# Substitutions at an antibody interface with ribonuclease VapC

The target is bacterial ribonuclease VapC: MRQGEAVFVDSGAWIALALSRDPLHERAREHWEILEEAGGRLHTSIPVVLETFTFLERNAHRDVALAWKESIYGRVPVKVLPCELRDLAQSWDYFRRKDLHKLSAVDATSFAIMKRARIRVAFTFDHHFAAVGFRLVG

The starting antibody Fv, numbered sequentially along each chain, is: VH: QVQLVQSGAEVKKPGASVKVSCKAFGYTFTKRDIHWVRQAPGQGLEWVGWIIPKSGKTRYAQKFQGRVTMTRDTSISTAYMELSRLRSDDTAVYYCARDLTPLMFYVFDYWGQGTMVTVSS VL: DIQMTQSPSSVSASVGDRVTIACQASQSIYDYLNWYQQRPGKAPQLLIYKAANLQSGVPSRFSGSGSGTDFTLTINSLQPEDFATYYCQQGLEEPTTFGGGTKLEIK

Co-folded model of the target and the binder:
Amino acid sequence: MRQGEAVFVDSGAWIALALSRDPLHERAREHWEILEEAGGRLHTSIPVVLETFTFLERNAHRDVALAWKESIYGRVPVKVLPCELRDLAQSWDYFRRKDLHKLSAVDATSFAIMKRARIRVAFTFDHHFAAVGFRLVG
Amino acid sequence: QVQLVQSGAEVKKPGASVKVSCKAFGYTFTKRDIHWVRQAPGQGLEWVGWIIPKSGKTRYAQKFQGRVTMTRDTSISTAYMELSRLRSDDTAVYYCARDLTPLMFYVFDYWGQGTMVTVSS
Amino acid sequence: DIQMTQSPSSVSASVGDRVTIACQASQSIYDYLNWYQQRPGKAPQLLIYKAANLQSGVPSRFSGSGSGTDFTLTINSLQPEDFATYYCQQGLEEPTTFGGGTKLEIK
């Protein structure tokens, strides 16, 4: 990972960082330190924010989801990218790939958004990002 | 080594103001939030507020709203807290503390050495 | 605001003892509970974050447990340098709040 590189943060990474009992919590913290050391410029997307909030509200608690939202909008230096209609339109092409088993629509929108924004690095534990050709943190 | 170095002790009269500084070393100042926490003599810890060094955005505990102002100078990696209209119950050690990450909400991994502020007539 | 209550307010123990310190929150804070050590005349230092995660450089004789409203800090094999006041803190929501402290005195 190069100095000052743009990084896209996926729902699995947000969840792993927020929940200390998540099996990936320690790995997420190690990867976060790599990001900070490299001066990574953080990005995410509206679909990822909605997916993460919903997961935290359902699987942890509403208070935790609200605290996470306040952190993302109040304190974390992350740029939240929109999902435009053209991103959605582009995202459908990923479902034609037979090697992307159990691909989520949110992940497909993430690929389209990353390509439009020229973001080549993902902070995620989802193998689909690497399969599409993105580099992973860590 | 991460280090927060604060300005020296202050003695003030009621009604005055005090401005405490906190200089950061050993990390990129703009990448971590700075909190202020105070401790009255023989008492526990009380959160005052935070500042985001990159943007200058602040939030204060309701108890201090209207009397506290937090600022920073990113060119010298220094955060400031100013408390106005001092009264005797503002006598305390004032600490700056670095946020570990806002992703774990409120965890303070490094603290300044503290600045004693004494308010007496 | 979430109130944090520590017990006991002080404890005397000998080097080598196992000491436990309790912390209760007025409402569930899940695992968003942090522990700090404050030696006399010094700033607090982070020991444990998120109930059970040991901060880097903290000796393994320190451990934390609990969730919801009830939390425990345990010191196994107490050492002379552990003479300090210990504070719990809820790190879930503003205003972040601290317990009243537990002063550990070495016999």
């Amino acid at each position: 990972m190069r100095q000052g590189e743009a990084v896209f943060v996926d729902s699995g990474a947000w969840i792993a960082l927020a929940l200390s009992r998540d099996p990936l919590h320690e790995r997420a913290r190690e990867h976060w330190e790599i990001l900070e050391e490299a001066g990574g410029r953080l990005h995410t997307s509206i679909p990822v924010v909605l997916e993460t909030f919903t997961f935290l509200e359902r699987n942890a608690h509403r208070d935790v989801a609200l605290a996470w939202k306040e952190s993302i909008y109040g304190r974390v230096p992350v740029k939240v990218l929109p999902c435009e209609l053209r991103d959605l339109a582009q995202s459908w092409d990923y479902f034609r790939r037979k090697d992307l088993h159990k691909l989520s629509a949110v992940d497909a929108t993430s690929f389209a958004i990353m390509k439009r924004a020229r973001i080549r690095v993902a902070f995620t534990f989802d193998h689909h990002f690497a399969a599409v050709g993105f580099r992973l943190v860590g | 080594q991460v280090q927060l170095v604060q300005s020296g002790a202050e003695v003030k009269k009621p009604g005055a103001s005090v401005k405490v500084s906190c200089k950061a070393f050993g990390y990129t100042f703009t990448k971590r939030d700075i909190h202020w926490v105070r401790q009255a003599p023989g008492q526990g810890l009380e959160w005052v507020g935070w500042i985001i060094p990159k943007s200058g955005k602040t939030r204060y505990a309701q108890k201090f709203q209207g009397r506290v102002t937090m600022t920073r100078d990113t060119s010298i990696s220094t955060a400031y807290m100013e408390l106005s209209r001092l009264r005797s119950d503002d006598t305390a050690v004032y600490y700056c503390a670095r946020d570990l990450t806002p992703l774990m909400f409120y965890v303070f991994d490094y603290w300044g050495q503290g600045t004693m502020v004494t308010v007496s007539s | 605001d979430i109130q944090m209550t520590q017990s006991p307010s002080s404890v005397s123990a000998s080097v080598g003892d196992r000491v436990t310190i309790a912390c209760q929150a007025s409402q569930s804070i899940y695992d968003y509970l942090n522990w700090y050590q404050q030696r006399p005349g010094k700033a607090p230092q982070l020991l444990i974050y998120k109930a059970a995660n040991l901060q880097s450089g903290v000796p393994s004789r320190f451990s934390g447990s609990g969730s919801g409203t009830d939390f425990t800090l345990t010191i196994n094999s107490l050492q002379p340098e552990d003479f300090a006041t210990y504070y719990c803190q809820q790190g879930l929501e503003e205003p972040t709040t601290f317990g009243g402290g537990t002063k550990l005195e070495i016999k």

All structures and binding effects are computed rather than measured.

## The CDR-H1 and CDR-L1 edges

Trial 1 combines heavy Lys31→Arg and light Asp31→Glu. The lysine grazes target Glu36, Gly39 and Gly40, and the aspartate hydrogen-bonds to target Ser20. The variant is predicted to hold the target more tightly than the starting Fv and becomes the working design. Light Glu31 keeps the hydrogen bond and adds a salt bridge to target Arg21, plausibly through its longer reach. Heavy Arg31 remains peripheral.

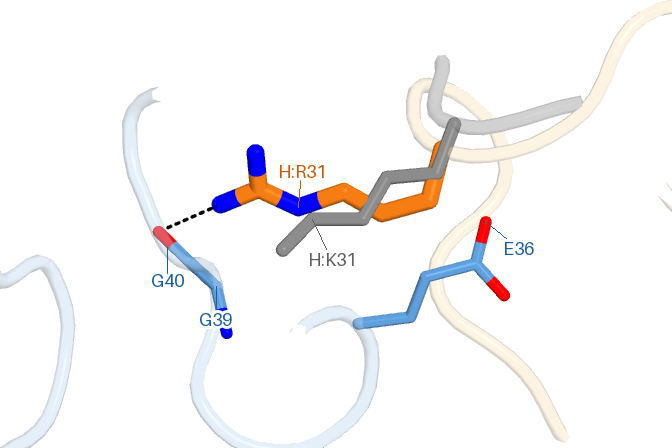
Heavy Lys31→Arg near target Glu36, Gly39 and Gly40, with the old side chain gray, the new one orange and the target blue. Dashes in these pictures mark polar contacts in a single prediction; the text counts only contacts that most of the models share.

Trial 2 makes heavy Ile52→Asn, light Tyr30→Phe and light Leu92→Phe. The isoleucine rests on target Arg75. The tyrosine covers target His61, Asp63 and Val64, hydrogen-bonding to the aspartate, and the leucine lies loosely nearby. This variant is predicted to bind less favorably than the working design. Heavy Asn52 bonds to the target Arg75 backbone, and light Phe92 meets target Asp63, Val64 and Ala67. Hydrogen bonds lost from the tyrosine and heavy His35 and Pro102 may outweigh these gains.

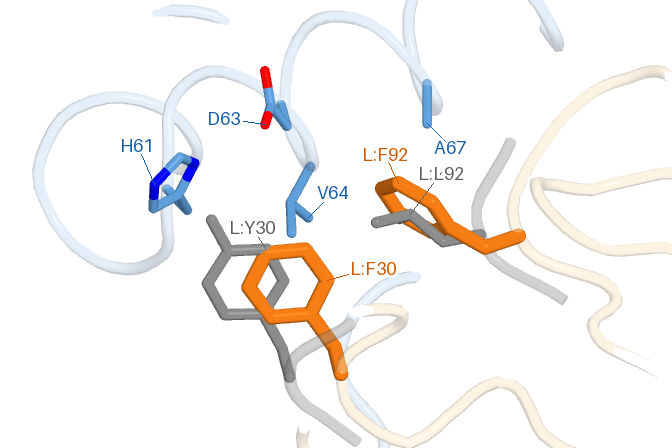
Light Tyr30→Phe and Leu92→Phe near target His61, Asp63, Val64 and Ala67.

Trial 3 repeats heavy Ile52→Asn and light Tyr30→Phe alongside heavy Asp33→Ala, which replaces a salt-bridge partner of target Arg75. Introducing them gives tighter predicted binding, and all three are kept. Heavy Ala33 lies against target Arg75, heavy Asn52 bonds to the target Gly74 backbone, and heavy Arg31 now pairs with target Glu36. Comparison with trial 2 suggests that the alanine helps, that light Phe92 hurts, or both.

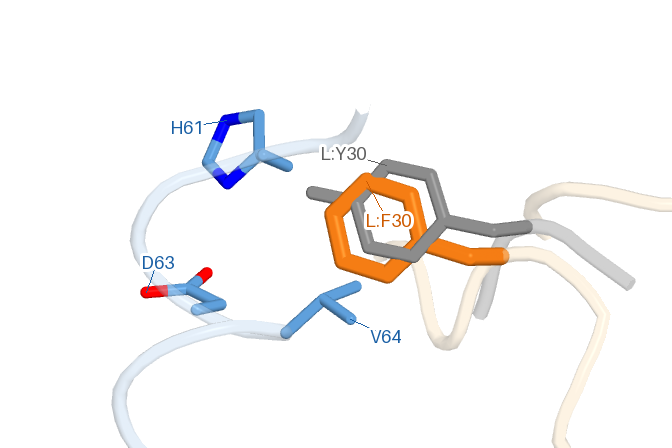
Light Tyr30→Phe near target His61, Asp63 and Val64.

## CDR-H3 and the target helices

Trial 4 pairs heavy Leu103→Pro with light Leu92→Phe. The heavy-chain leucine nestles against target Trp14, Leu17 and Trp32, while the light-chain one skims the surface. Set against the working design, the variant's predicted binding is inferior. The proline trades target Trp32 for Trp68 and may constrain the loop, although light Phe92, packing as in trial 2, could equally be responsible.

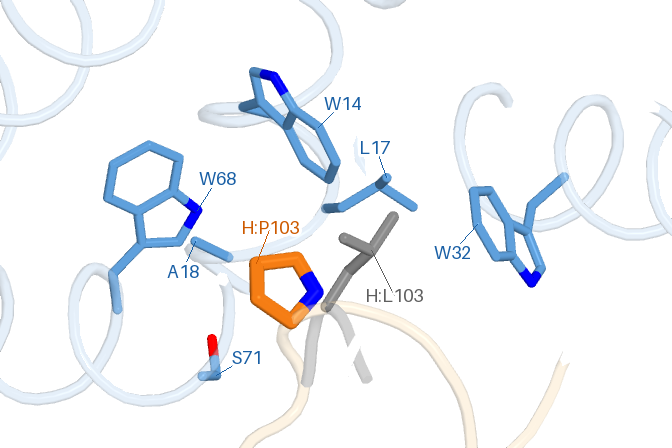
Heavy Leu103→Pro near target Trp14, Leu17, Trp32 and Trp68.

Trial 5 makes heavy Trp50→Tyr, heavy Phe105→Val and light Lys50→His. The tryptophan covers target Gly74 and Arg75, the phenylalanine contacts target Val64, Ala67 and Trp68, and the lysine bonds to the target backbone at Leu17 and Ala18. Afterward, predicted affinity is lower. Both heavy positions retain only target Arg75, and the histidine merely rests on target Ser20, so lost packing and hydrogen bonds are likely causes.

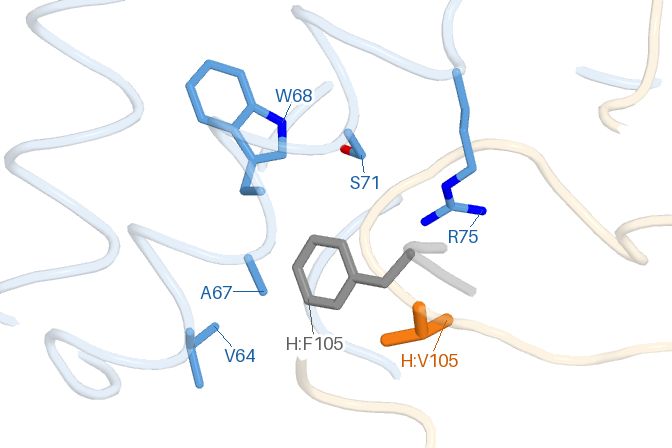
Heavy Phe105→Val near target Val64, Ala67, Trp68 and Arg75.

Trial 6 makes heavy Arg32→His and Tyr106→Ile. The arginine forms a salt bridge with target Glu36, and the tyrosine leans on target Arg75. With these substitutions, the binder is predicted to hold on more tightly, and both are carried forward. The histidine hydrogen-bonds to target Glu36 while heavy Arg98 takes over the salt bridge, and the isoleucine preserves the tyrosine's contact. Heavy Asn52 also reaches target Pro77 and the Val76 backbone, so the benefit may be partly indirect.

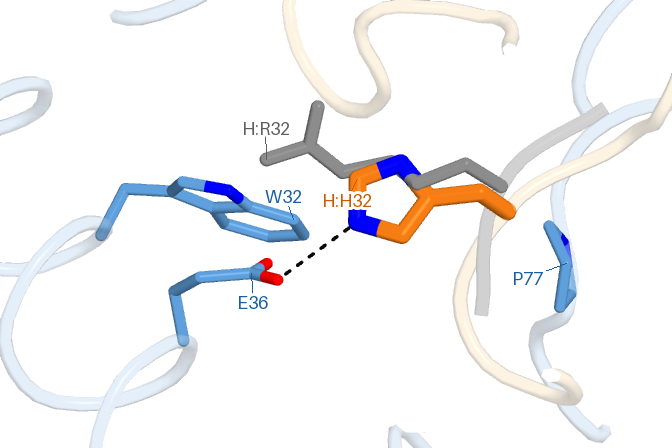
Heavy Arg32→His near target Trp32, Glu36 and Pro77.

Trial 7 combines heavy His35→Asp, heavy Thr101→Trp and light Tyr32→Met. The original residues respectively graze target Arg75, contact target Trp32 and bond to the target Ala18 backbone. The variant is predicted to bind far less favorably. Although the aspartate pairs with target Arg75 and the tryptophan adds target Leu17, the methionine finds no stable partner and heavy Asn52 loses its recent contacts. These losses may dominate.

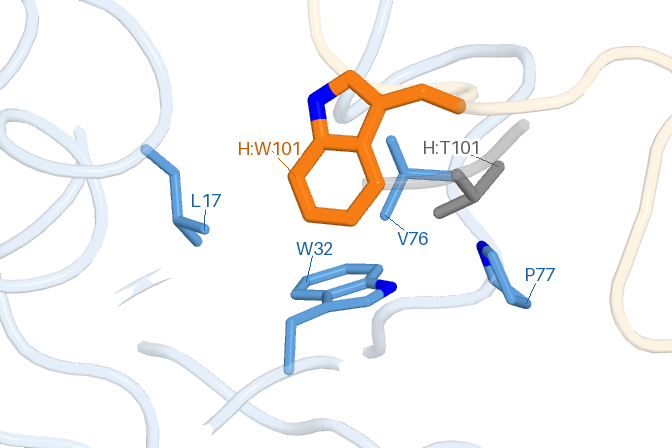
Heavy Thr101→Trp near target Leu17, Trp32, Val76 and Pro77.

Trial 8 makes heavy Pro102→Arg and Phe105→Tyr. The proline sits against target Leu17 and Trp32, and the phenylalanine now against target Ala18. Introducing the pair gives much looser predicted binding. The arginine lands near target Arg29, and the tyrosine only brushes target Arg75. Charge repulsion and lost nonpolar packing probably both contribute.

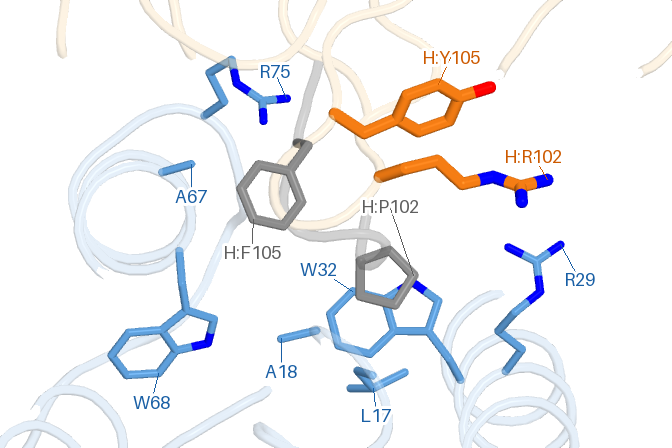
Heavy Pro102→Arg and Phe105→Tyr near target Leu17, Ala18, Arg29 and Trp32.

## Around the target's Arg75 loop

Trial 9 makes heavy Asn52→Trp, light Tyr49→Phe and light Glu94→Arg. The asparagine bonds to the target backbone at Gly74 and Val76, the tyrosine bonds to target Arg29, and the glutamate lies at the fringe of target Arg75. Compared with the working design, predicted binding is far inferior. The variant cannot be placed reliably, so contacts offer no explanation, though the chemistry suggests lost hydrogen bonds and added repulsion.

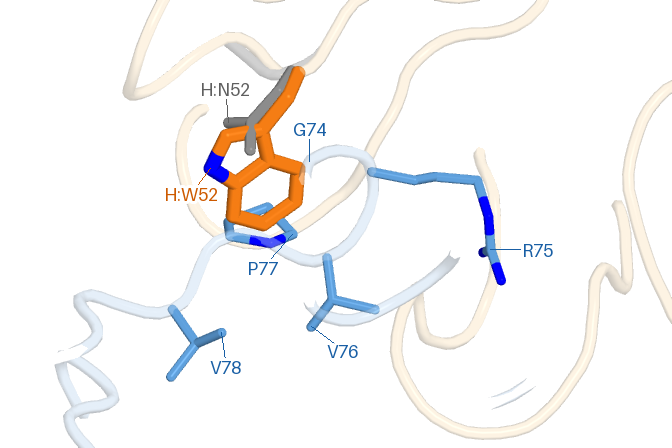
Heavy Asn52→Trp, overlaid on the working design's pose, near target Gly74 to Val78.

Trial 10 pairs heavy Trp50→Tyr with light Glu31→Arg. The tryptophan spans target Gly74 and Arg75, and the glutamate hydrogen-bonds to target Ser20. After these substitutions, computed affinity is much lower, and the binding geometry is uncertain. The smaller ring, shared with trial 5, may cost packing, and the reversed charge may repel target Arg21.

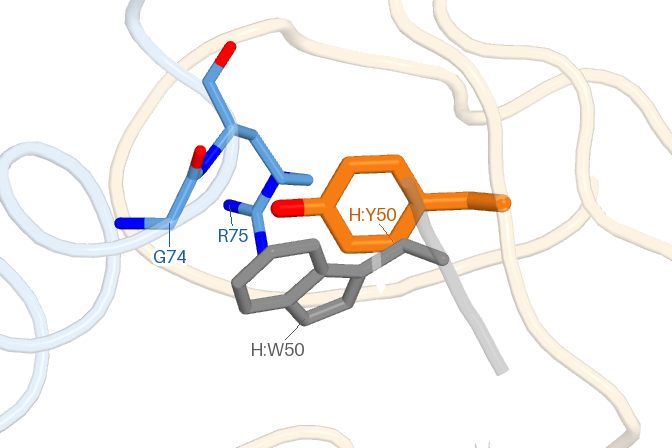
Heavy Trp50→Tyr near target Gly74 and Arg75.

Trial 11 makes heavy His32→Ala, Asp99→Tyr and Met104→Ile. The histidine bonds to target Glu36, the aspartate pairs with target Arg75, and the methionine contacts target Trp68. The resulting binder is predicted to hold on far more loosely. The isoleucine finds nonpolar partners and the tyrosine bonds to target Ser71, but this probably cannot offset losing the salt bridge, the histidine's bond and the methionine's backbone hydrogen bonds.

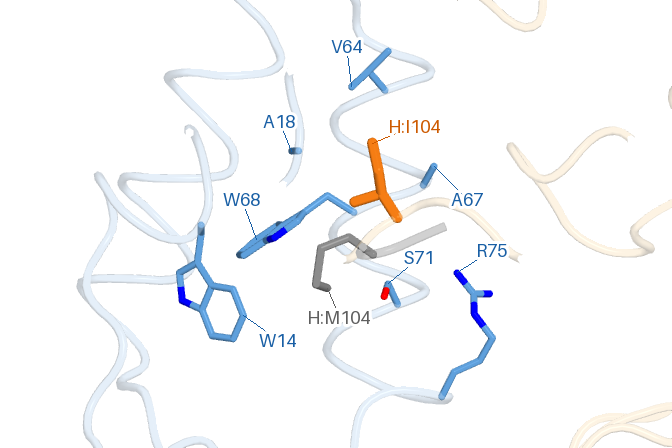
Heavy Met104→Ile near target Ala18, Ala67 and Trp68.

Trial 12 makes heavy Asp99→Trp, Thr101→Ala and Met104→Phe, at residues touching target Arg75, Trp32 and Trp68, respectively. In simulations, the variant is predicted to bind far less favorably. The alanine keeps its contact and both aromatic rings add packing. As in trial 11, target Arg75 loses heavy Asp99 and pairs with light Glu94, which suggests that the original salt bridge is hard to replace, although neither trial isolates it.

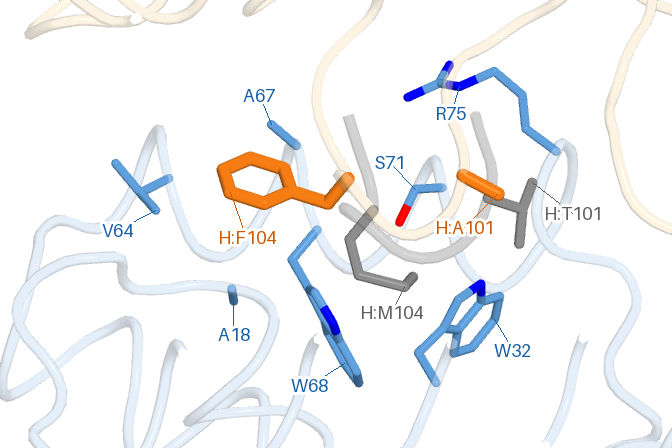
Heavy Met104→Phe and Thr101→Ala near target Ala18, Trp32, Val64 and Trp68.

## The nonpolar center and its rim

Trial 13 combines heavy Arg31→Thr, heavy Trp50→Val and light Phe30→Trp. The arginine pairs with target Glu36, the tryptophan covers target Gly74 and Arg75, and the phenylalanine covers target His61, Asp63 and Val64. Against the working design, modelled binding is far inferior. No dependable structure emerges, so a lost salt bridge and reduced packing are only possible explanations.

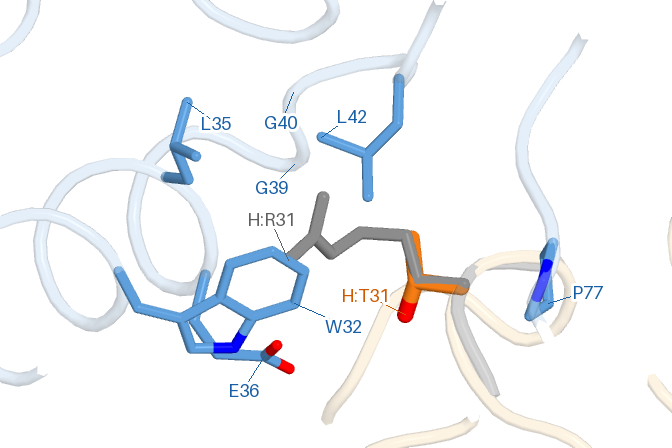
Heavy Arg31→Thr, overlaid on the working design's pose, near target Glu36, Gly39 and Gly40.

Trial 14 makes heavy Thr101→Leu and Met104→Val, at residues resting on target Trp32 and Trp68. Afterward, predicted affinity is about the same, and the working design stands. The leucine adds target Val76 and Pro77, while the valine adds target Trp14 and Val76 and keeps the methionine's backbone bonds. Both positions appear to tolerate aliphatic side chains, with no net gain from the extra contact.

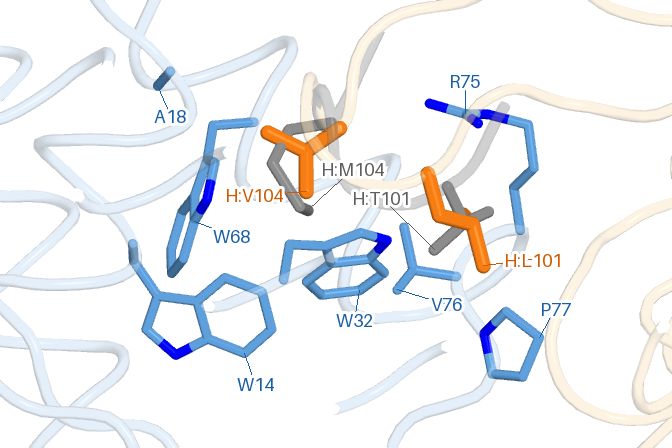
Heavy Thr101→Leu and Met104→Val near target Trp14, Trp32, Trp68 and Val76.

Trial 15 pairs heavy Asn52→Tyr with light Leu92→Trp. The asparagine bonds to the target backbone at Gly74 and Val76, and the leucine now contacts target Ala67. The altered binder is expected to hold on far more loosely. Its placement is unresolved, but crowding is plausible, since every aromatic substitution at either position accompanies a predicted loss.

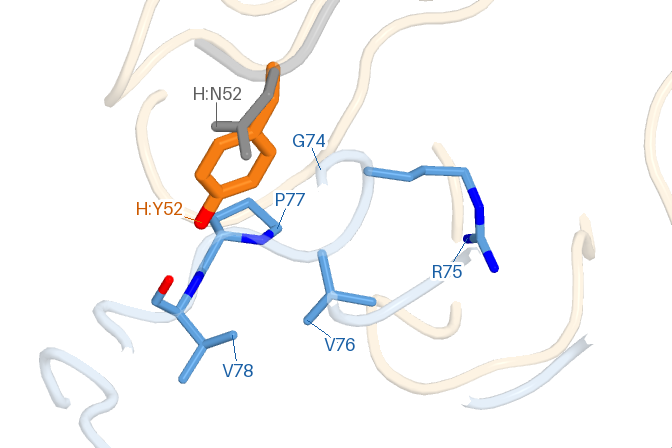
Heavy Asn52→Tyr, overlaid on the working design's pose, near target Gly74 to Val78.

Trial 16 makes heavy Lys54→Asp, Thr101→Asn and Phe105→Leu, at residues touching target Pro77, Trp32 and Ala18, respectively. Introducing them gives tighter predicted binding, and all three are kept. The aspartate forms a salt bridge with target Lys79, the asparagine stays on target Trp32, and the leucine's backbone bonds to target Arg75. Replacing a like charge with an opposite one is a likely contributor, though it is not tested alone.

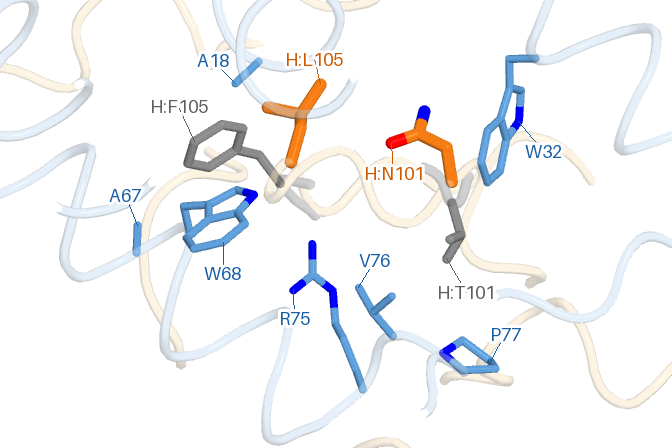
Heavy Thr101→Asn and Phe105→Leu near target Ala18, Trp32 and Arg75.

Trial 17 makes heavy Arg31→Leu and His35→Gln. The arginine engages target Glu36, Gly39 and Gly40, while the histidine scarcely reaches target Arg75. The variant is predicted to bind about as favorably as the working design and is not adopted. The glutamine stays marginal, and the leucine lies against target Glu36 and Gly39. That packing may compensate for the lost salt bridge.

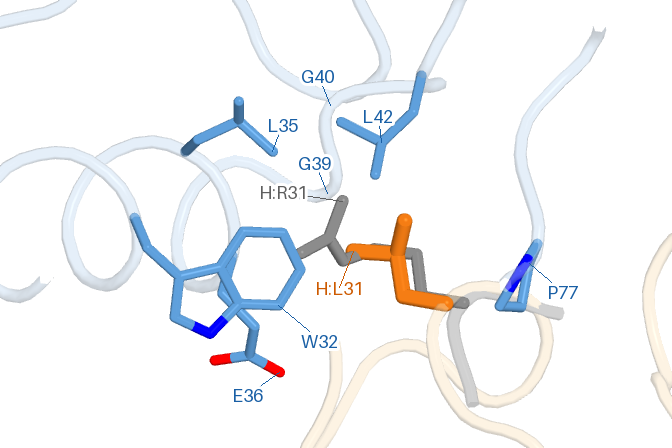
Heavy Arg31→Leu near target Glu36, Gly39 and Gly40.

## The whole interface

The best design comes from trial 16 and is predicted to bind far better than the starting Fv. It carries heavy Lys31→Arg, Arg32→His, Asp33→Ala, Ile52→Asn, Lys54→Asp, Thr101→Asn, Phe105→Leu and Tyr106→Ile, with light Tyr30→Phe and Asp31→Glu.

Its sequence is: VH: QVQLVQSGAEVKKPGASVKVSCKAFGYTFTRHAIHWVRQAPGQGLEWVGWINPDSGKTRYAQKFQGRVTMTRDTSISTAYMELSRLRSDDTAVYYCARDLNPLMLIVFDYWGQGTMVTVSS VL: DIQMTQSPSSVSASVGDRVTIACQASQSIFEYLNWYQQRPGKAPQLLIYKAANLQSGVPSRFSGSGSGTDFTLTINSLQPEDFATYYCQQGLEEPTTFGGGTKLEIK

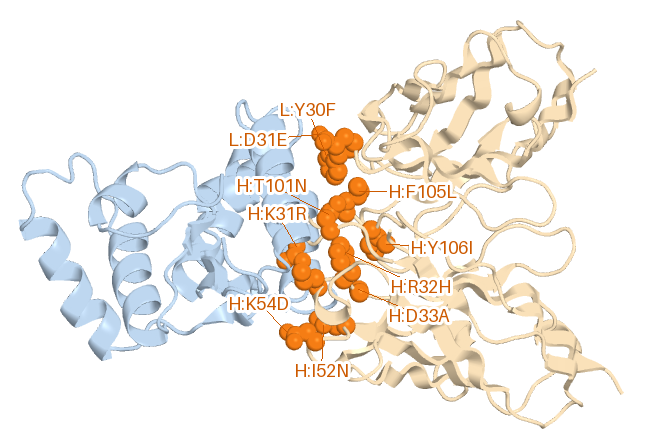
The final complex, with the target pale blue, the binder pale orange and substituted side chains as orange spheres.

Because the substitutions come in groups, preferences at single positions are inferences. The predictions favor surrounding target Arg75 with an acid at heavy 99, tryptophan at heavy 50 and nonpolar side chains at heavy 33 and 106, while a small amide at heavy 52 bonds to the neighboring backbone. The target helices suit nonpolar residues at heavy 102 to 104 and phenylalanine at light 30.

At the rim, the predictions favor acids at heavy 54 and light 31, facing target Lys79 and Ser20, and basic or hydrogen-bonding partners for target Glu36. They also favor keeping the hydrogen bonds of light Tyr32, Tyr49 and Lys50. They disfavor aromatic bulk at heavy 52, heavy 99 and light 92, smaller residues at heavy 50, and arginine near the target's own arginines, as at heavy 102, light 31 and light 94.